Scientist: The target is N-(5'-phosphoribosyl)anthranilate isomerase from Planctomycetota.

Target sequence: MFRIKICGVTQVDDALVVADAGADAIGLNFYKKSPRSISAETAATIVEALKERLLTVGVFVNHSPAEIATIVDRTGLGAVQLHGDEPDEMVADLPAGLPIIRAIRMGPEGLGPVAKRLAAAQKAGSEYAALLVDAAVKPAPGQATEYGGTGHTVDWAGVRSGRELLGSTPLILAGGLKPGNVAEALQATGADGVDTASGVETSPGVKDPDQVRRFVENARKGLDSGR

Starting nanobody, numbered sequentially along its chain: EVQLVESGGGLVQPGGSLTLSCAASGFEFDNAIMAWYRQAPGKKRELVAYIWGDSWYYYMDSVKGRFTISRDNAKNSVYLQMNSLRAEDTAVYYCAKLSYRKPSAYNQEGVYWGQGTLVTVSS

Here is the predicted structure of the unmutated complex.
Amino acid sequence: MFRIKICGVTQVDDALVVADAGADAIGLNFYKKSPRSISAETAATIVEALKERLLTVGVFVNHSPAEIATIVDRTGLGAVQLHGDEPDEMVADLPAGLPIIRAIRMGPEGLGPVAKRLAAAQKAGSEYAALLVDAAVKPAPGQATEYGGTGHTVDWAGVRSGRELLGSTPLILAGGLKPGNVAEALQATGADGVDTASGVETSPGVKDPDQVRRFVENARKGLDSGR
Amino acid sequence: EVQLVESGGGLVQPGGSLTLSCAASGFEFDNAIMAWYRQAPGKKRELVAYIWGDSWYYYMDSVKGRFTISRDNAKNSVYLQMNSLRAEDTAVYYCAKLSYRKPSAYNQEGVYWGQGTLVTVSS
Repeated sequence: MFRIKICGVTQVDDALVVADAGADAIGLNFYKKSPRSISAETAATIVEALKERLLTVGVFVNHSPAEIATIVDRTGLGAVQLHGDEPDEMVADLPAGLPIIRAIRMGPEGLGPVAKRLAAAQKAGSEYAALLVDAAVKPAPGQATEYGGTGHTVDWAGVRSGRELLGSTPLILAGGLKPGNVAEALQATGADGVDTASGVETSPGVKDPDQVRRFVENARKGLDSGR
Repeated sequence: EVQLVESGGGLVQPGGSLTLSCAASGFEFDNAIMAWYRQAPGKKRELVAYIWGDSWYYYMDSVKGRFTISRDNAKNSVYLQMNSLRAEDTAVYYCAKLSYRKPSAYNQEGVYWGQGTLVTVSS
């Protein structure tokens, strides 16, 4: 599907920078508490500007199936990423034929408990096009759960050791990836692809063109070496 | 120029099997979204199945478990294995190359169609 995704794109110029850098996909974030959040109207403008150059992935956090369907219809998104606490059964209520990426937050327990959940979900008919492994960050007492974009890296050895438990579904590594570490992360994890947001930014939601180019170059090198 | 050429259609009895083939050229095939659509007489063209690269598959509910989409990147070909055929499967089947946009309307730029191959399921 895709191997290199740049997430949290908020403006057309940055989307075009990502396309020119040779990434495979961008993430468009609809979670209003995110500093990278955009409206469906802005997302539609970005999708139109990109035409066929990149896959556009909508990132949702605990949105209802109806909210997701409305945004997909307005924007023409090519895929949906579920990054919240959505039950796996919700997949059946999402737009038919649209690829769904499941974000999973890996904590100290590793991937075992999540792998059991996903195997059961698959038997029940809930299928994902890819799994995105992100770092679990424990919220401070009384604070809301953060959903991505924290800059924390995952335990790469833990991803490697747990990878076989996830079956054949493609694995996208996220969490604290940047130009300087992405090739090492790929070698350590054996991931099928990578995702970054803050690792290529000058400020939240504003991409740095040089960092984007370096990230894509280093990620492509790491992915090609592991083949 | 994008070209899609279907073959393998024909007349088959209920419960029978057919394999449709689609030879593709004029684009980077290996990571393309390849699909089969069908159109029964008097009905709208509907998505039957698609395959994205070698890792993602979609099937409409009425064919899941009976039809299998596959691809051979060395031959730039996509296939539809149709088993347990029913009268309701009678249609013209079209190979398609889809865009990254949701294929909700046939008027999307970057969607390409083959000429179609007829499948008739009749006793």

All structures and binding outcomes here are computer predictions, not measurements.

In the binder's CDR2, Y50 rests on target G97 and hydrogen-bonds to its backbone, while W56 lies against target P99, E127, Y128 and A129. After Y50F and W56F, does the binder bind more or less avidly?

Colleague: Far less avidly, the predictions suggest. The variant has no reliable placement on the target. Phenylalanine lacks both tyrosine's hydroxyl and tryptophan's breadth, so either loss could be responsible.

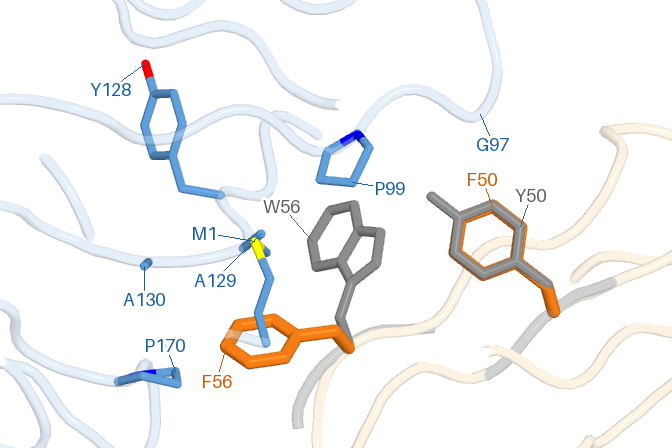
Y50F and W56F, laid onto the earlier pose near target G97, P99 and Y128, with old side chains gray, new ones orange and target residues blue. These views use one predicted model apiece and draw its polar contacts as dashes; the text counts only contacts that most of the models share.

Scientist: Binder A105, in CDR3, has no lasting contact with the target. Is A105W harmful or helpful?

Colleague: Neither, apparently, for predicted binding. The tryptophan reaches target G97, L98 and P99, but touching more surface brings no evident benefit. Alanine stays.

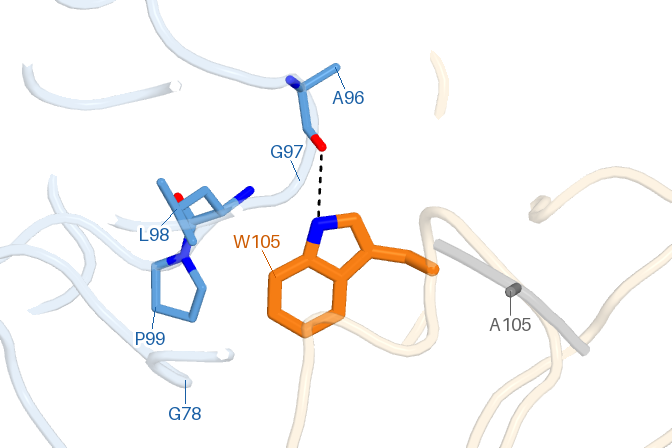
A105W near target G97, L98 and P99, with the old binder laid onto the new pose.

Scientist: Binder K102 only grazes target V72, G76 and L77, and neighboring P103 has no steady partner. Is the variant with K102Y and P103Y expected to keep, gain or lose binding?

Colleague: Likely to gain a great deal, and both swaps enter the working design. Y102 sits against target V72, P95, A96 and L98 and hydrogen-bonds to the backbones of L77 and A96. Y103 meets target V72 and D73, and binder Y106 gains a hydrogen bond to the A96 backbone. Aromatic rings probably suit this largely nonpolar patch, though the pairing hides each swap's share.

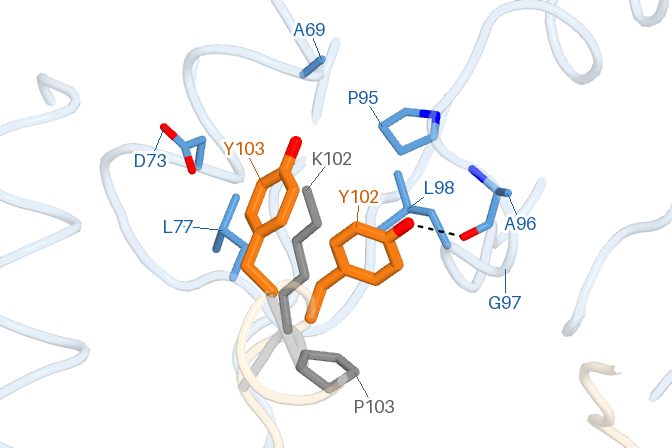
K102Y and P103Y beside target D73, L77, P95, A96 and L98.

Scientist: Binder S99, also in CDR3, hydrogen-bonds to target E52. What's the effect of S99P on binding?

Colleague: Negative, and strongly so in the prediction. Proline loses the hydrogen bond and only brushes E52, which may leave too little contact to compensate. The working design is unchanged.

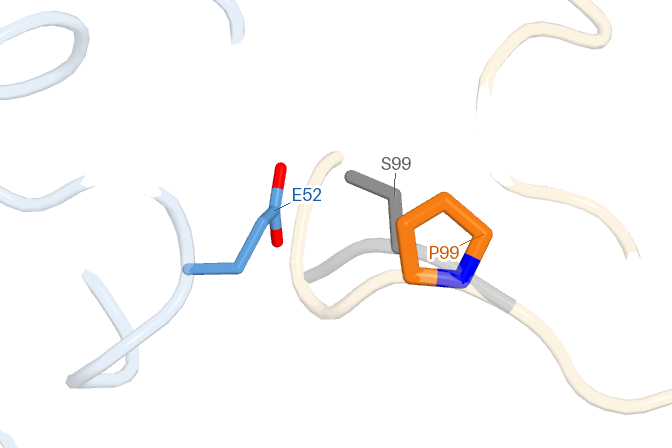
S99P beside target E52.

Scientist: Binder R101 forms salt bridges with target E48 and E52 and leans on G76. Does R101K make binding more or less avid?

Colleague: Apparently neither; predicted binding looks unchanged. Lysine keeps the E48 bridge and the G76 contact, so its positive charge may suffice without the E52 bridge. Arginine stays.

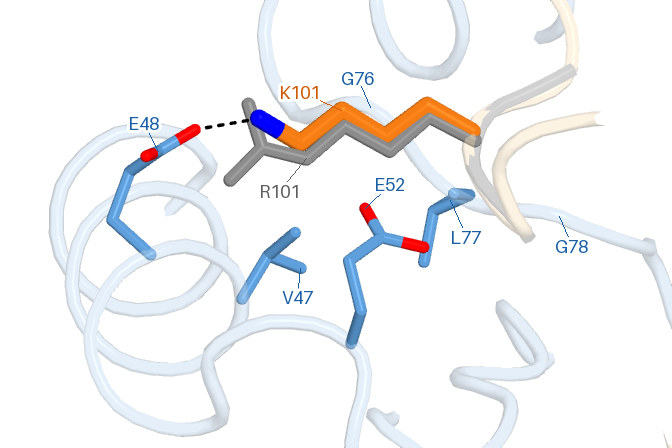
R101K near target E48, E52 and G76.

Scientist: Next to that arginine, binder Y100 lies against target E52, L54 and L55, and its backbone hydrogen-bonds to E52. Is Y100F together with R101H harmful or helpful?

Colleague: Very harmful, by prediction, and no dependable bound arrangement emerges. Histidine is shorter than arginine and mostly uncharged, so it may fail to pair with the target's glutamates. This variant alone cannot separate that from the loss of tyrosine's hydroxyl.

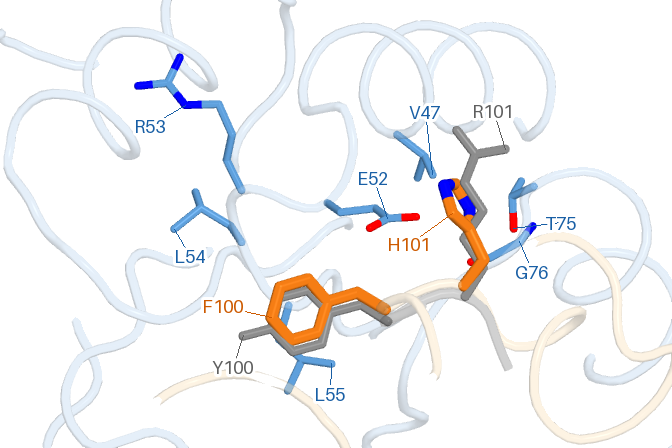
Y100F and R101H near target E52, L54, L55 and G76.

Scientist: Binder Y57, in CDR2, makes no sustained target contact. Should I expect Y57R to keep, gain or lose binding?

Colleague: It is predicted to gain, and R57 joins the working design. The arginine makes no sustained contact either, so the contacts don't explain the improvement.

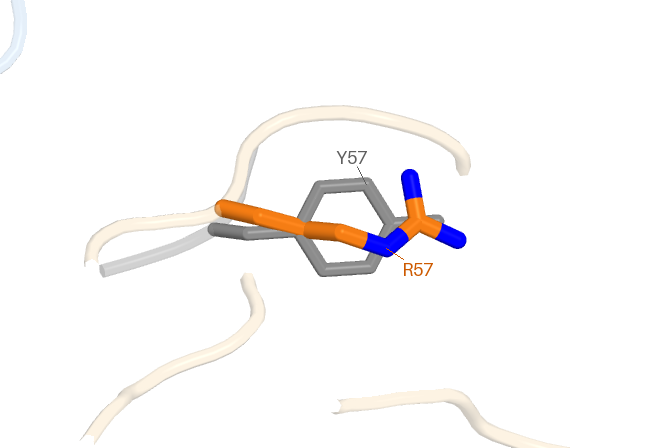
Y57R, with no target residue close enough to be drawn.

Scientist: Binder S99 hydrogen-bonds to target E52, while R101 now bridges to E52 and touches G76. What's the effect of S99K with R101K?

Colleague: Negative, with a large predicted loss. K99 touches E52 without serine's hydrogen bond. K101 contacts target V47 and E52, bridges to E48 and bonds to E52 through its own backbone. Since R101K alone looks neutral in an earlier background, suspicion falls on the long lysine at 99 or on the combination.

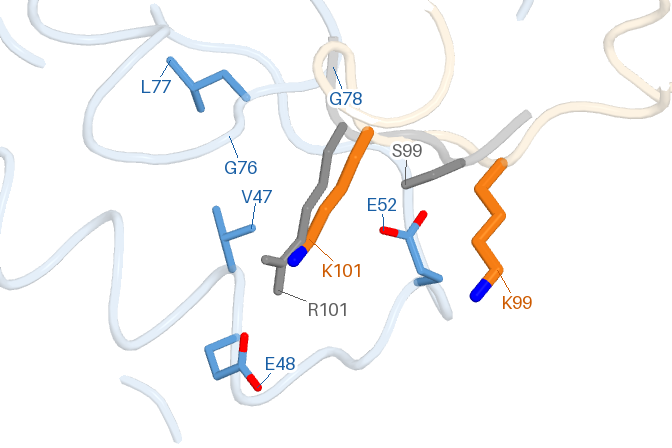
S99K and R101K near target V47, E48 and E52.

Scientist: The working design, now carrying R57, still has the hydrogen bond from S99 to target E52. After S99P here, does it bind more or less avidly?

Colleague: More avidly, it seems from the prediction, and the proline is carried forward. This time it settles against E52, and binder Y102 gains contact with target G78. Proline restricts the backbone, which may pay off only when the loop seats closely. The contacts don't reveal why a swap at 57 should reverse the earlier result.

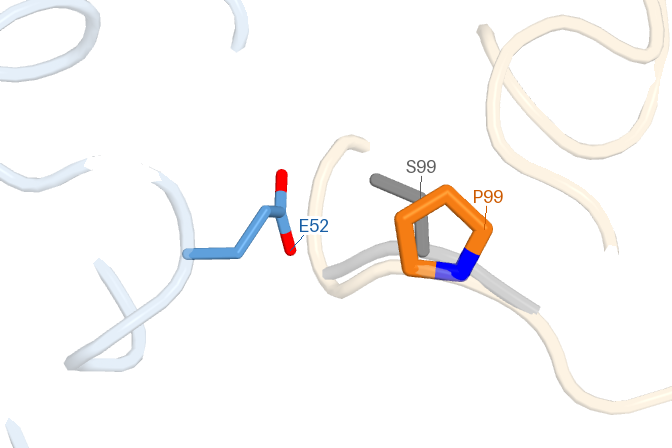
S99P next to target E52.

Scientist: Binder Y100 touches target E52, L54 and L55, and binder Y106 hydrogen-bonds to the backbone of target A96. Are Y100L and Y106N together harmful or helpful?

Colleague: Harmful, apparently, with a steep fall in computed binding. L100 retains E52 and L54 but loses L55, and N106 has no stable contact. Binder W56 also loses target P99 and E127. The shorter side chains probably cannot span the same gaps, though neither can be blamed alone.

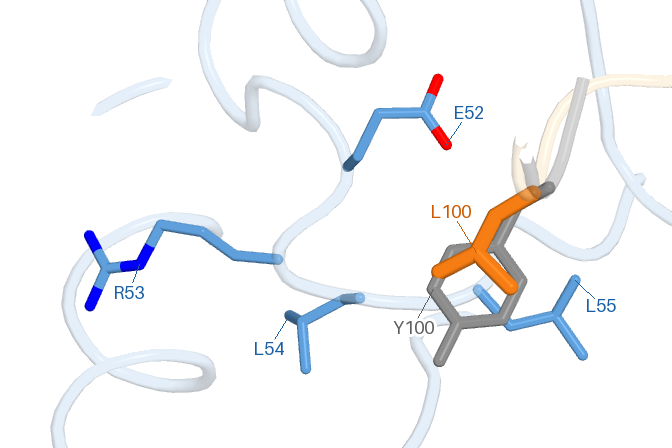
Y100L beside target E52, L54 and L55.

Scientist: Binder Y103 rests on target V72 and D73. Is the Y103G variant expected to keep, gain or lose binding?

Colleague: Likely to keep it. Glycine gives up those contacts, and binder Y102 loses target G78, at no clear cost. That suggests Y102 supplies most of the benefit of the tyrosine pair. The working design retains Y103.

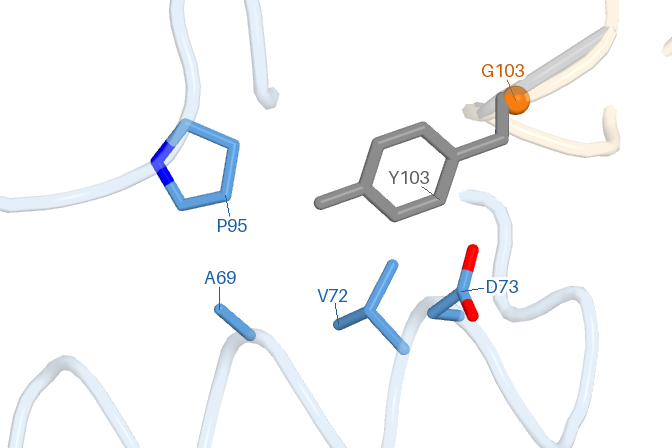
Y103G near target V72 and D73.

Scientist: In CDR2, binder W52 covers target M1, L55 and P99, and W56 covers target P99, E127, Y128 and A129. What's the effect of W52S with W56H?

Colleague: Negative; predicted binding is far weaker. The binder cannot be placed with any certainty. Smaller, more polar side chains probably cannot replace two broad rings on this surface, although their separate contributions remain unknown.

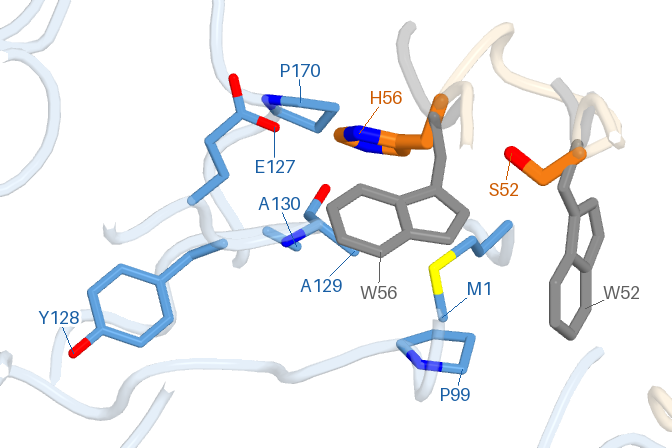
W52S and W56H, laid onto the earlier pose near target M1, P99, E127 and Y128.

Scientist: Binder N31, in CDR1, has no regular partner on the target. After N31F, is binding more or less avid?

Colleague: Less avid, according to the prediction, so asparagine stays. Phenylalanine finds no partner either, and the contacts leave the decline unexplained.

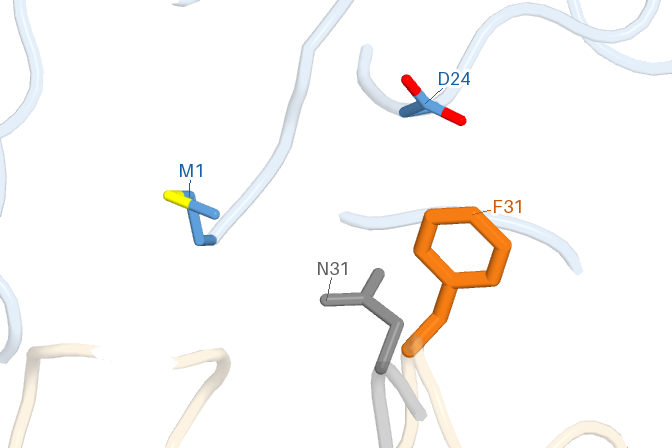
N31F with target M1 and D24.

Scientist: Binder Y58, in CDR2, lies across target A96 and G97. Is Y58M harmful or helpful?

Colleague: Severely harmful, as modelled. Methionine keeps G97 but loses A96, while binder Y50 stops pressing on G97 and Y102 loses target G78. A flat ring may cover this target loop and support neighboring contacts better than a flexible chain does.

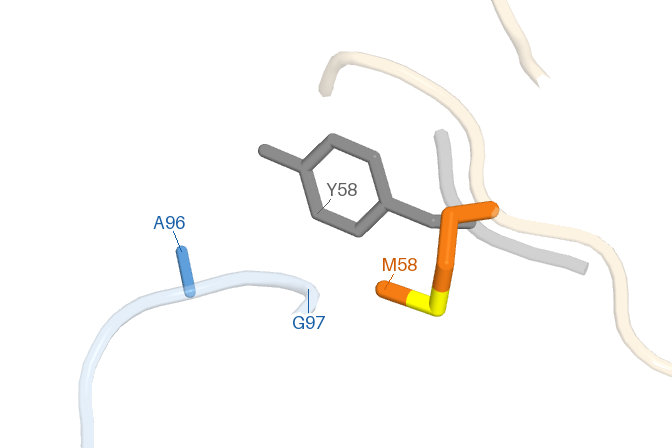
Y58M beside target A96 and G97.

Scientist: Binder Y50 sits on that same G97 and hydrogen-bonds to its backbone. Would Y50T keep, gain or lose binding?

Colleague: It is expected to lose a great deal. Threonine makes no steady target contact, and the contacts of binder W56, R101 and Y102 shift. It has a hydroxyl too, but is probably too short to bring it to G97.

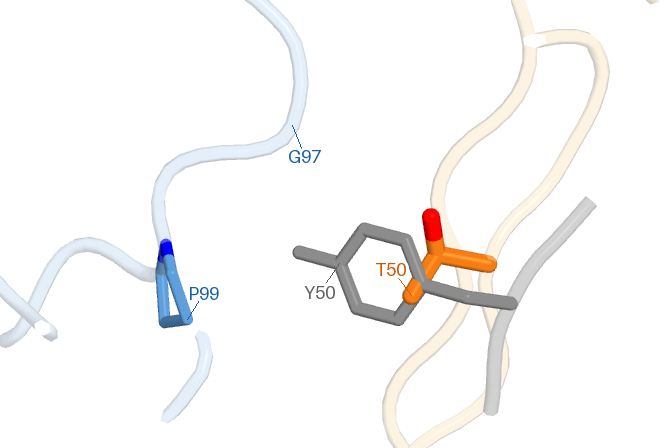
Y50T near target G97 and P99.

Scientist: Binder Y100 still contacts target E52, L54 and L55. What's the effect of Y100F alone?

Colleague: Neutral, in the prediction. Phenylalanine preserves those contacts and the backbone hydrogen bond to E52, so the hydroxyl seems dispensable. That points toward R101H as the trouble in the earlier pair, although the background differs. Tyrosine stays.

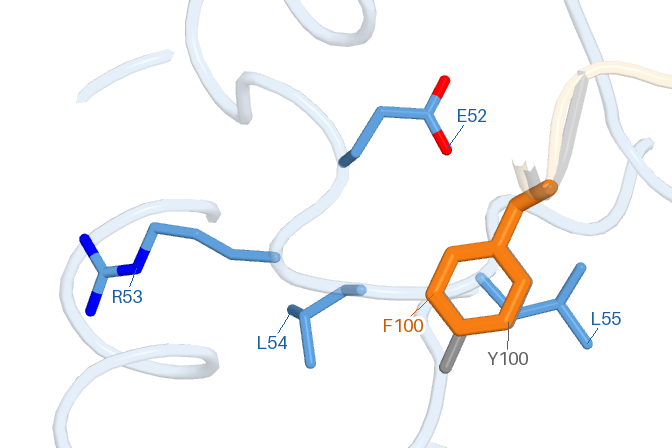
Y100F beside target E52, L54 and L55.

Scientist: In the working design, R101 bridges to target E48 and touches G76. After R101Y, does the binder bind more or less avidly?

Colleague: Much less avidly, the prediction indicates. Tyrosine keeps G76 but cannot form the salt bridge, and binder Y100 loses its backbone hydrogen bond to target E52. New contacts elsewhere, with target M1 and R53, don't compensate. Taken with the lysine and histidine variants, this suggests position 101 needs a positive charge.

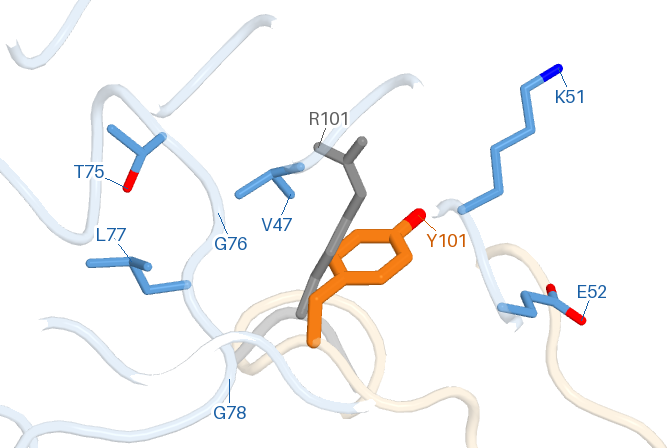
R101Y near target V47, E52 and G76.

Scientist: Which design comes out best overall?

Colleague: The one carrying Y57R, S99P, K102Y and P103Y. Its predicted binding is far better than the starting nanobody's, and its interface is modelled with confidence.

Final sequence: EVQLVESGGGLVQPGGSLTLSCAASGFEFDNAIMAWYRQAPGKKRELVAYIWGDSWRYYMDSVKGRFTISRDNAKNSVYLQMNSLRAEDTAVYYCAKLPYRYYSAYNQEGVYWGQGTLVTVSS

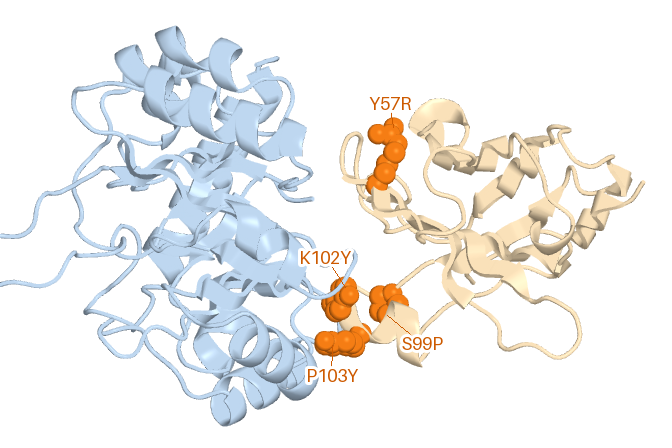
The whole final complex, with the target pale blue, the binder pale orange and side chains that differ from the start as orange spheres.

Scientist: So what does this target want from a binder?

Colleague: The predictions favor aromatic side chains around the target loop from P95 to P99. In CDR2, that means Y50 reaching the backbone of target G97, Y58 lying over A96 and G97, and tryptophans at 52 and 56, though the evidence for those two comes only from paired swaps.

In CDR3, they favor tyrosine or phenylalanine at 100 against target L54 and L55, arginine or lysine at 101 near target E48 and E52, and tyrosine at 102, combining nonpolar contact with hydrogen bonds to the target backbone. Binder Y106 may be worth preserving, while large rings at 103 and 105 seem optional. Arginine is favored at binder position 57 without an evident contact, and proline at 99 helps only in the design that already has it.

They argue against removing the positive charge at binder position 101, trading the contacting CDR2 rings for smaller or more flexible side chains, placing phenylalanine at 31, pairing lysines at 99 and 101, or shortening 100 and 106 together.